# A nanobody against MJ0435

The target is the putative protein adenylyltransferase MJ0435.

Target sequence: MNINEIKRKIIPILLKHGVKRASIFGSYARNEQKETSDIDILVEFGEGKSLLDLVRLKYELEEVLGKEVDVLTYNSIHPLLKDRILNEAVDVL

Starting nanobody (VHH) sequence: QLQLVESGGGLVQAGGSMRLSCAASRNVDDYIMGWHRQAPGKQRELVAKIFEGFSRYADSVKGRFTISRDNTKNTVYLQMNSLKVEDTAVYYCAALDVDLGIQYWGQGTQVTVSS

A model of the two together, with the target as the first chain:
Amino acid sequence: MNINEIKRKIIPILLKHGVKRASIFGSYARNEQKETSDIDILVEFGEGKSLLDLVRLKYELEEVLGKEVDVLTYNSIHPLLKDRILNEAVDVL
Amino acid sequence: QLQLVESGGGLVQAGGSMRLSCAASRNVDDYIMGWHRQAPGKQRELVAKIFEGFSRYADSVKGRFTISRDNTKNTVYLQMNSLKVEDTAVYYCAALDVDLGIQYWGQGTQVTVSS
Repeated sequence: MNINEIKRKIIPILLKHGVKRASIFGSYARNEQKETSDIDILVEFGEGKSLLDLVRLKYELEEVLGKEVDVLTYNSIHPLLKDRILNEAVDVL
Repeated sequence: QLQLVESGGGLVQAGGSMRLSCAASRNVDDYIMGWHRQAPGKQRELVAKIFEGFSRYADSVKGRFTISRDNTKNTVYLQMNSLKVEDTAVYYCAALDVDLGIQYWGQGTQVTVSS
């Protein structure tokens, strides 16, 4: 599954869950993924969203993609990794 | 390459309704389609976007505006109900190419809501 197929599958789910912005980062953004690689997604929620909403989004994304998905918010990026992650990120939404 | 042409704007009284249309020059199935607006002296802001029947709205228009699309006509609509004076703006159709990440814009249509 390539990055464009991932984008098309996840955009409807992101919109349903009230996501304002989203990007793919990590090995899929670098085209270095292996079959066992997780899909790494950055999201920014709209207002009124909680950590439970993040967990619900993660589960639905994993169900649609058939792979493990790591969902981070922009606020949760480790400061030492922030520039690397944001520079490699591929915009989705 | 992709051209977007808005229509349907004009003058309407507060509490009234208006429907904007955006015709695309080609198939837009793989685009996130949307509407943005820019009031005088303000930055352009998102109003609504849609992809595959799923949509998101700005908080200020939720429950009053509806985005929809007719893929057989390559057209996106914005139904605006219960209009307020603060909805006065130039409304722009937008398309984001999912694969390439390229954003396309229409030329805009003026909506003026009078009290």

However plausible they seem, all structures and binding effects here are computed, not measured.

## The binder's CDR loops

The first candidate carries Val98→Thr and Asp99→Ala in the binder's CDR3 (numbering is sequential along each chain). The template, meaning the best design so far, is the starting nanobody, which has no reliable placement on the target and so no assignable contacts. Provided both mutations are present, the binder's hold is predicted to loosen. The candidate's placement is also uncertain, and the template stays.

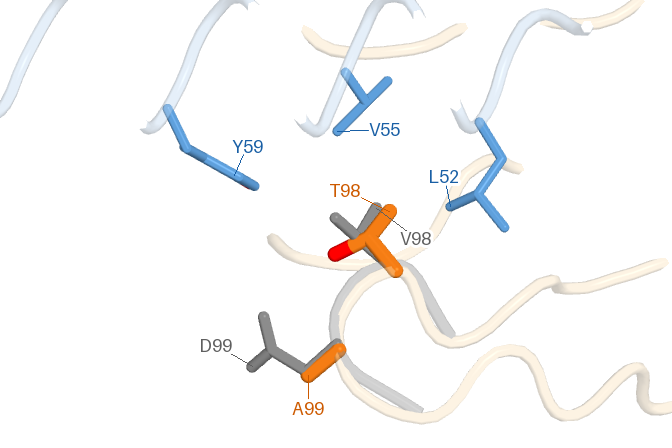
Val98→Thr and Asp99→Ala near target Leu52, Val55 and Tyr59, with the old binder laid onto the new pose, old side chains gray, new ones orange and target residues blue. Dashes in these pictures mark polar contacts in a single prediction; the text counts only contacts that most of the models share.

Phe54→Tyr and Arg56→Lys add a hydroxyl to one CDR2 residue and change the positive group of another, neither with known partners. The pair renders the binder less potent in predicted binding. No dependable pose emerges to explain why.

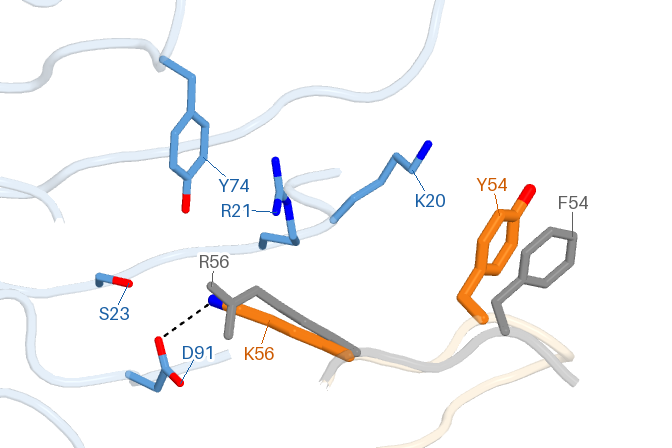
Phe54→Tyr and Arg56→Lys near target Lys20, Arg21, Tyr74 and Asp91, with the old binder laid onto the new pose.

Ser55→Asp and Arg56→Glu put adjacent acids into the same unplaced loop. The predicted binding outlook is negative. The binder still has no settled position, and the effects of the two acids cannot be separated.

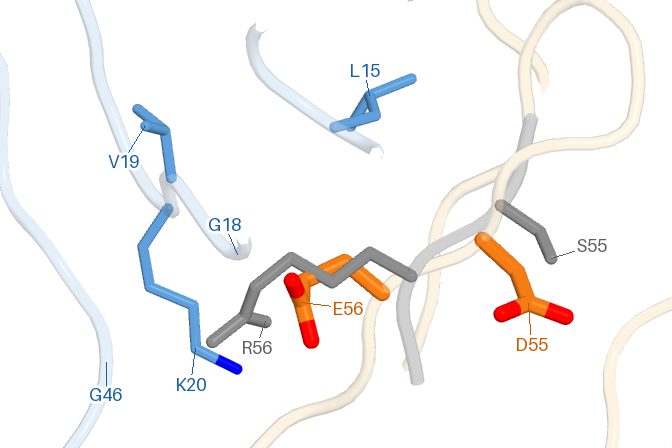
Ser55→Asp and Arg56→Glu with target Leu15, Gly18, Val19 and Lys20.

Phe54→Leu trades a CDR2 ring, its contacts undefined, for a smaller hydrophobic group. With this mutation present, the modelled hold weakens. The structure is too uncertain to show what the ring contributes.

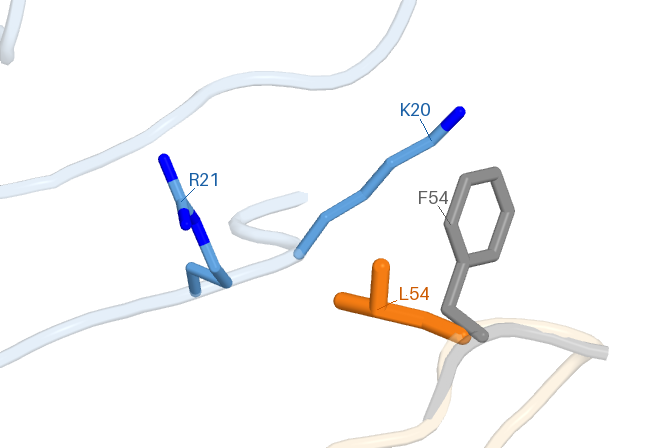
Phe54→Leu near target Lys20 and Arg21, with the old binder laid onto the new pose.

Glu52→Asp shortens a CDR2 acid, while Phe54→Met replaces the nearby ring with a flexible chain. Together they are predicted to make the nanobody a less potent binder. Contacts cannot be trusted either before or after the change.

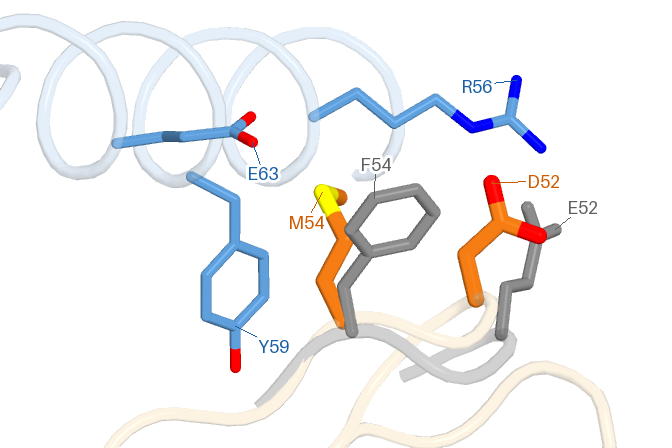
Glu52→Asp and Phe54→Met near target Arg56, Tyr59 and Glu63, with the old binder laid onto the new pose.

Phe54→Tyr now appears alone, leaving binder Arg56 in place. The computed outlook for binding is unfavorable. The extra hydroxyl is therefore enough to set this template back, although no clear pose supplies a reason.

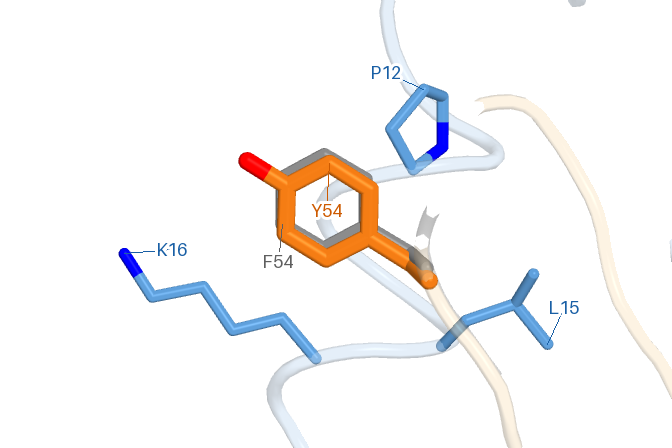
Phe54→Tyr with target Pro12, Leu15 and Lys16.

Phe51→Leu and Asp99→Leu remove a ring from CDR2 and a charge from CDR3, both without established partners. Provided the two leucines are present, the hold is expected to slacken. The binding position remains unresolved, and either mutation could be responsible.

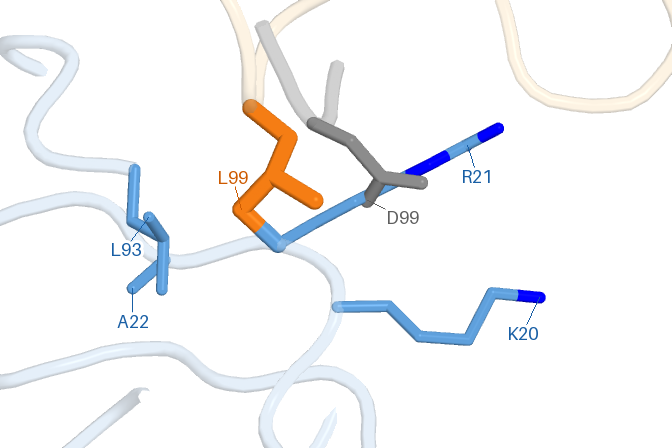
Asp99→Leu near target Lys20, Arg21, Ala22 and Leu93, with the old binder laid onto the new pose.

Asp30→Thr exchanges a CDR1 acid, again with no known partner, for a neutral polar residue. It renders the binder less potent in the prediction, with no credible pose to interpret. The starting sequence remains the template.

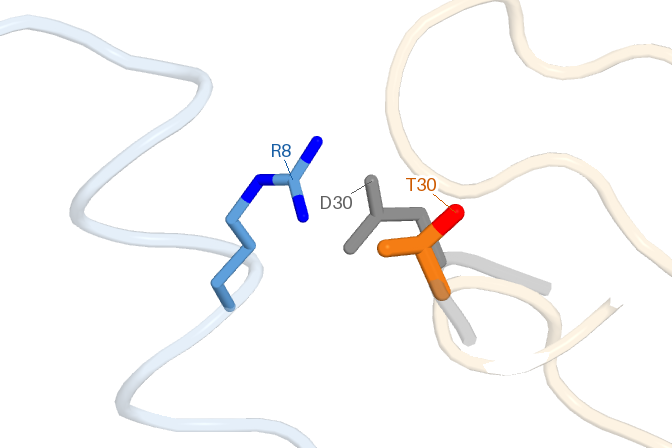
Asp30→Thr with target Arg8.

## CDR2 and the target from Arg8 to Lys20

Ser55→Ala and Arg56→Leu replace two polar CDR2 residues, whose contacts are undefined, with nonpolar ones. The predicted binding outlook is strongly positive, and this candidate becomes the template.

The binder now has a defined position. Its Leu56 rests against target Leu15 on a helix, Gly18 and Val19 in the following loop, and Lys20 on a strand, while its Ala55 only grazes Leu15. Leucine probably suits this patch because it can cover nonpolar surface without bringing a positive charge near target Lys20. The contacts point to Leu56, but neither mutation is tested alone.

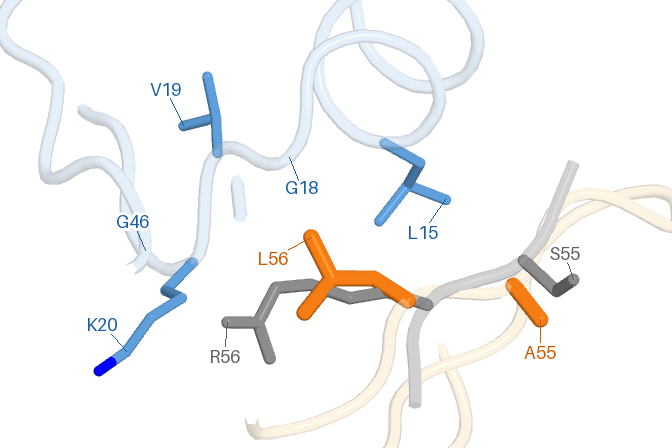
Ser55→Ala and Arg56→Leu with target Leu15, Gly18, Val19 and Lys20.

The next candidate combines Phe51→Tyr with Ala55→Arg. In the template, Phe51 lies against Ile11 and Pro12 of the target helix, and Ala55 is just within reach of target Leu15. Provided both mutations are present, the hold is predicted to tighten, and both are carried forward.

Tyr51 keeps the ring's packing and adds a hydrogen bond to target Arg8, while Arg55 still only brushes Leu15. Elsewhere, binder Val98 gains contact with target Lys7, and binder Leu56 loses target Val19. A polar tip on a well-seated ring is a plausible benefit, though Arg55 may contribute too.

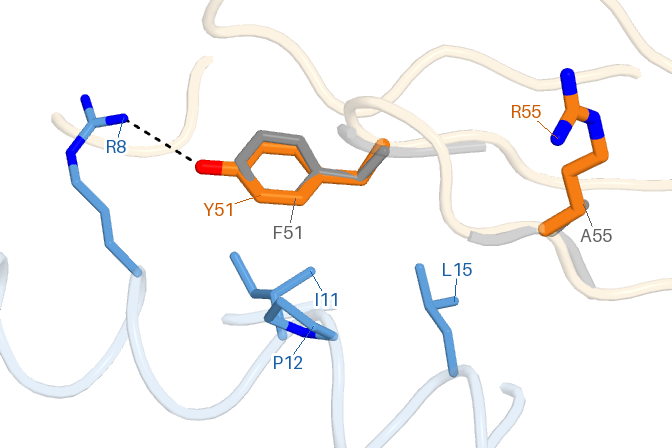
Phe51→Tyr and Ala55→Arg with target Arg8, Ile11, Pro12 and Leu15.

## Around the target helix and Ile11

Tyr51→Thr and Asp99→Ser shrink two binder residues facing the helix. Tyr51 touches target Arg8, Ile11 and Pro12, while Asp99 sits against target Asn4 and forms a salt bridge with Arg8. The pair renders the binder far less potent in predicted binding and is dropped. The complex can no longer be modelled reliably, perhaps because the helix loses a covering ring and a charge partner at once.

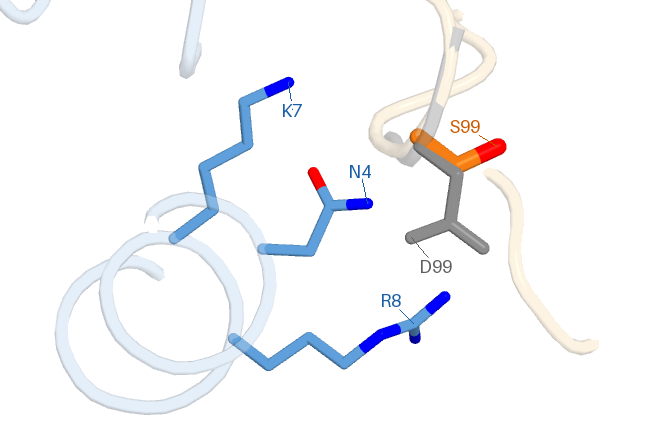
Asp99→Ser near target Asn4, Lys7 and Arg8, with the candidate laid onto the template's pose.

Ile32→Trp alters a CDR1 residue that touches both target Ile11 on the helix and Leu93 on a strand. The computed binding outlook is strongly negative, so Ile32 stays. The candidate has no trustworthy pose, which suggests that the broad indole ring does not fit a space suited to isoleucine.

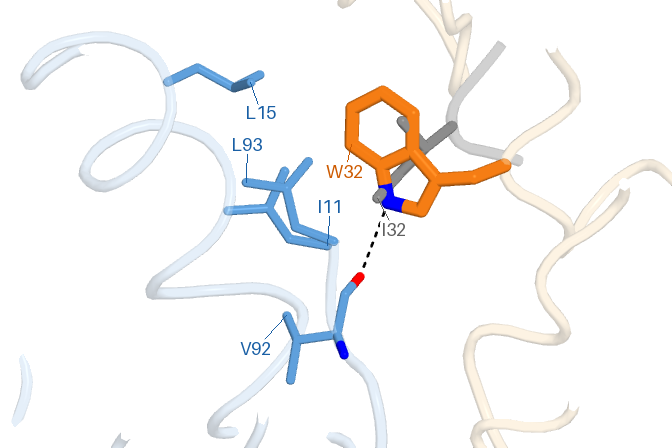
Ile32→Trp with target Ile11, Leu15, Val92 and Leu93.

Tyr51→Val replaces the ring that covers target Ile11 and Pro12 and hydrogen-bonds to Arg8, this time leaving binder Asp99 intact. With valine present, the hold is expected to loosen sharply, and the template is unchanged. The defined pose disappears again. Valine is hydrophobic but short, so the position seems to need the reach and flat face of an aromatic ring. That also fits the earlier candidates with leucine or threonine here.

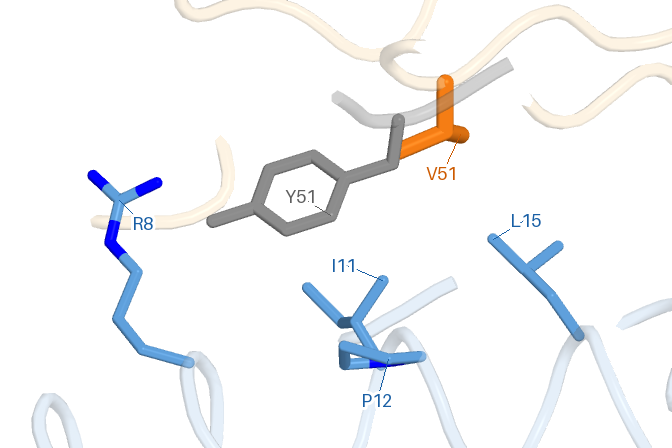
Tyr51→Val with target Arg8, Ile11, Pro12 and Leu15.

Ile32→Met puts an unbranched chain of similar size where isoleucine meets target Ile11 and Leu93. It makes the binder much less potent in the prediction and is not kept. Met32 touches the same residues, although binder Leu46 in the framework loses contact with target Lys20. These contacts hardly explain so large a drop. Taken with the tryptophan result, it may mean that isoleucine's compact, branched shape matters.

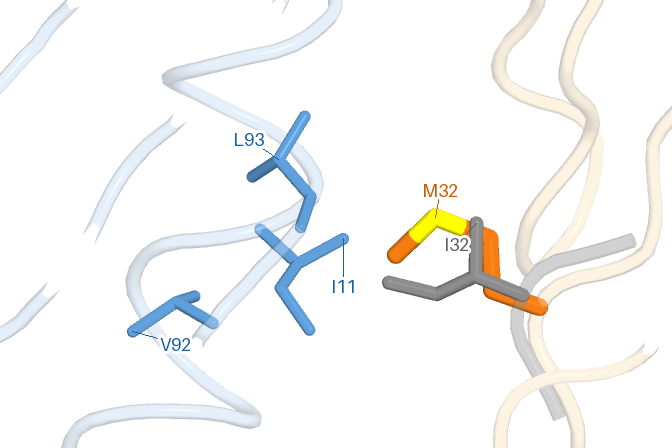
Ile32→Met with target Ile11, Val92 and Leu93.

## CDR3 between the helix and the terminal strand

Leu96→Tyr changes a CDR3 residue that leans on target Leu93. The predicted outlook for binding is negative, and the template stands. Tyr96 lies against target Asp91 and Val92 and hydrogen-bonds to the Asp91 backbone, but it no longer touches Leu93. The new contacts apparently do not repay that loss, a reminder that an added hydrogen bond need not improve a design.

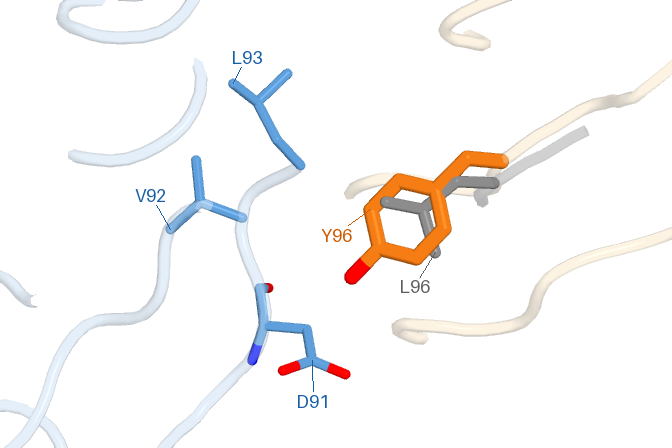
Leu96→Tyr with target Asp91, Val92 and Leu93.

Asp99→Tyr places a neutral ring where the acid touches target Asn4 and pairs with Arg8. Provided this mutation is present, the modelled hold loosens, so Asp99 is retained. Tyr99 still meets Asn4 but cannot form the salt bridge, and binder Val98 loses its packing against target Lys7. Binder Asp59 is no longer close to the like-charged target Glu47, but any relief seems too small to offset the lost charge pair and packing.

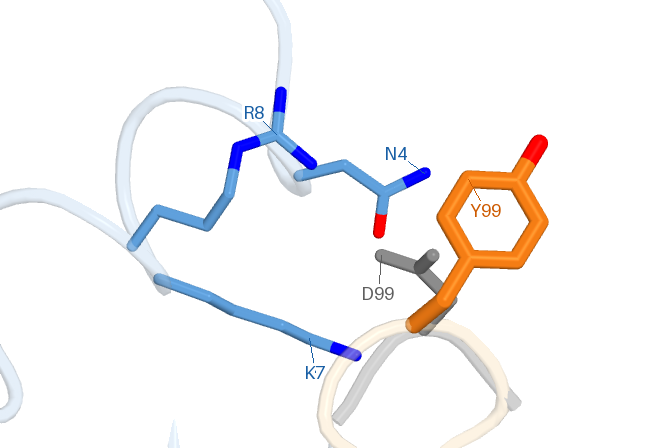
Asp99→Tyr with target Asn4, Lys7 and Arg8.

Leu96→Arg swaps the leucine beside target Leu93 for a long, positive side chain. It renders the binder more potent in predicted binding, and the candidate becomes the template.

Arg96 preserves the Leu93 contact, lies along target Asp91 and forms a salt bridge with it. Arginine probably succeeds because its hydrocarbon stem stands in for leucine while its tip meets the acid. Tyrosine reaches Asp91 too, but offers no opposite charge and gives up Leu93.

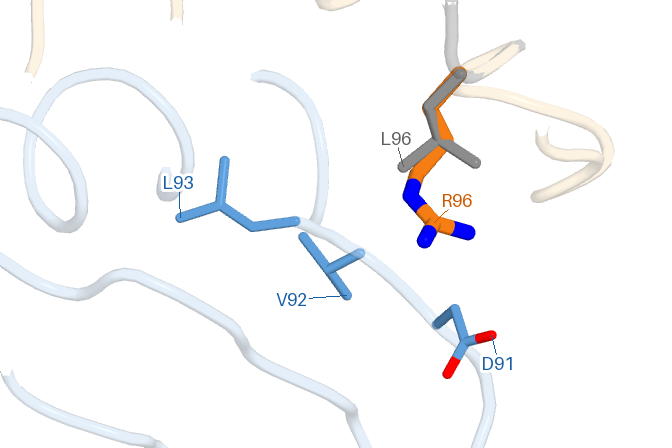
Leu96→Arg with target Asp91, Val92 and Leu93.

## The target's Lys20 patch and the CDR3 charge pairs

Leu56→Tyr comes together with Arg96→Lys. In the template, Leu56 covers target Leu15, Gly18 and Lys20, and Arg96 engages target Asp91 and Leu93. The predicted binding outlook is roughly neutral, and the template is kept.

Tyr56 leaves Leu15, holds on to Gly18 and Lys20, and reaches target Val19 and Gly46. Lys96 retains the salt bridge without arginine's packing, and binder Asp59 gains packing against target Glu47. Both mutations may be tolerated, or a gain at one position may cancel a loss at the other.

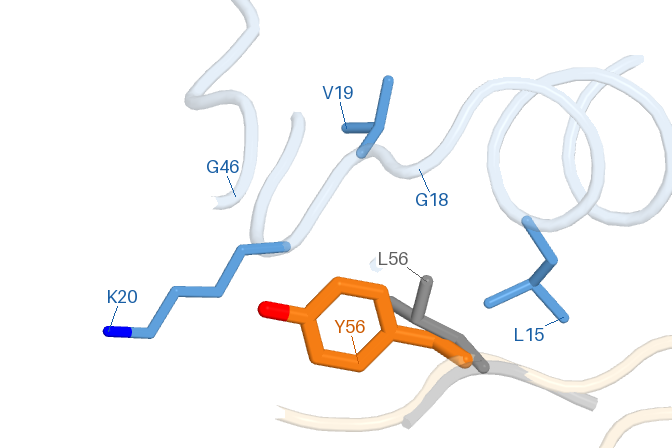
Leu56→Tyr with target Leu15, Gly18, Val19, Lys20 and Gly46.

Lys49→Tyr and Asp99→Tyr replace two charged binder residues with rings. Lys49 in CDR2 hydrogen-bonds to the backbone of target Lys20 and touches Leu93. Asp99 meets target Asn4, pairs with Arg8 and, in this template, hydrogen-bonds through its backbone to Lys7. Provided both tyrosines are present, the hold is predicted to weaken, and neither is adopted.

Tyr49 keeps lysine's contacts and adds packing against target Leu15 and Lys20. Tyr99 keeps Asn4 and Lys7 but offers Arg8 only a hydrogen bond. Elsewhere, binder Leu56 and Arg96 lose packing against target Lys20 and Asp91 respectively, and binder Val98 loses its backbone hydrogen bond to target Lys7. The missing salt bridge is a likely cost, as with Asp99→Tyr alone, while the effect of Tyr49 itself is unresolved.

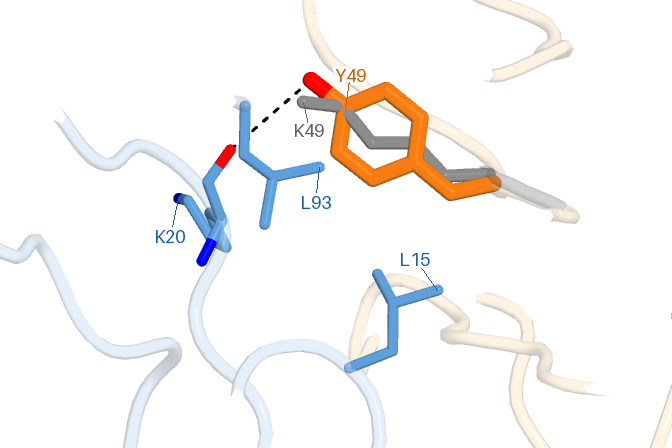
Lys49→Tyr with target Leu15, Lys20 and Leu93.

## The whole interface

The best design overall is the Leu96→Arg candidate, which also differs from the start by Phe51→Tyr, Ser55→Arg and Arg56→Leu. It is predicted to bind far better than the starting nanobody, and its interface is modelled with confidence.

Final sequence: QLQLVESGGGLVQAGGSMRLSCAASRNVDDYIMGWHRQAPGKQRELVAKIYEGFRLYADSVKGRFTISRDNTKNTVYLQMNSLKVEDTAVYYCAARDVDLGIQYWGQGTQVTVSS

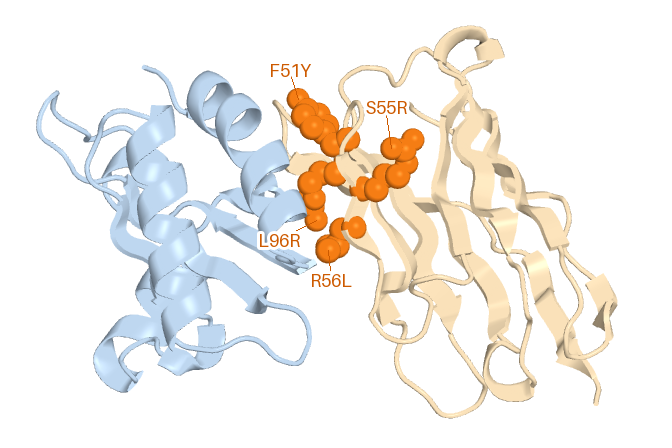
The final complex, with the target pale blue, the binder pale orange and the side chains that differ from the start shown as orange spheres.

The predictions favor a closely fitted hydrophobic center. This means isoleucine at binder position 32 against target Ile11 and Leu93, and an aromatic ring at 51 over target Ile11 and Pro12. The Tyr51 hydrogen bond to target Arg8 is absent from the final model, so the ring looks like the more dependable feature. Binder Phe54 covers target Pro12 and Leu15. At binder position 56, leucine, or possibly tyrosine, suits the patch around target Gly18 and Lys20, while position 55 makes little contact.

Around that center, the predictions favor complementary charges: aspartate at binder position 99 for target Arg8, and a positive residue at 96 for target Asp91, with arginine also reaching Leu93. Binder Val98 lies along target Lys7, Arg8 and Ile11, and binder Leu46 and Lys49 both engage target Lys20.

The predictions argue most strongly against a small residue at binder position 51 and against tryptophan or methionine at 32. They also disfavor giving up the acid at 99 or placing tyrosine at 96. Replacing binder Phe54 or having a charge at 56 looks unpromising too, though that evidence rests on designs with uncertain poses.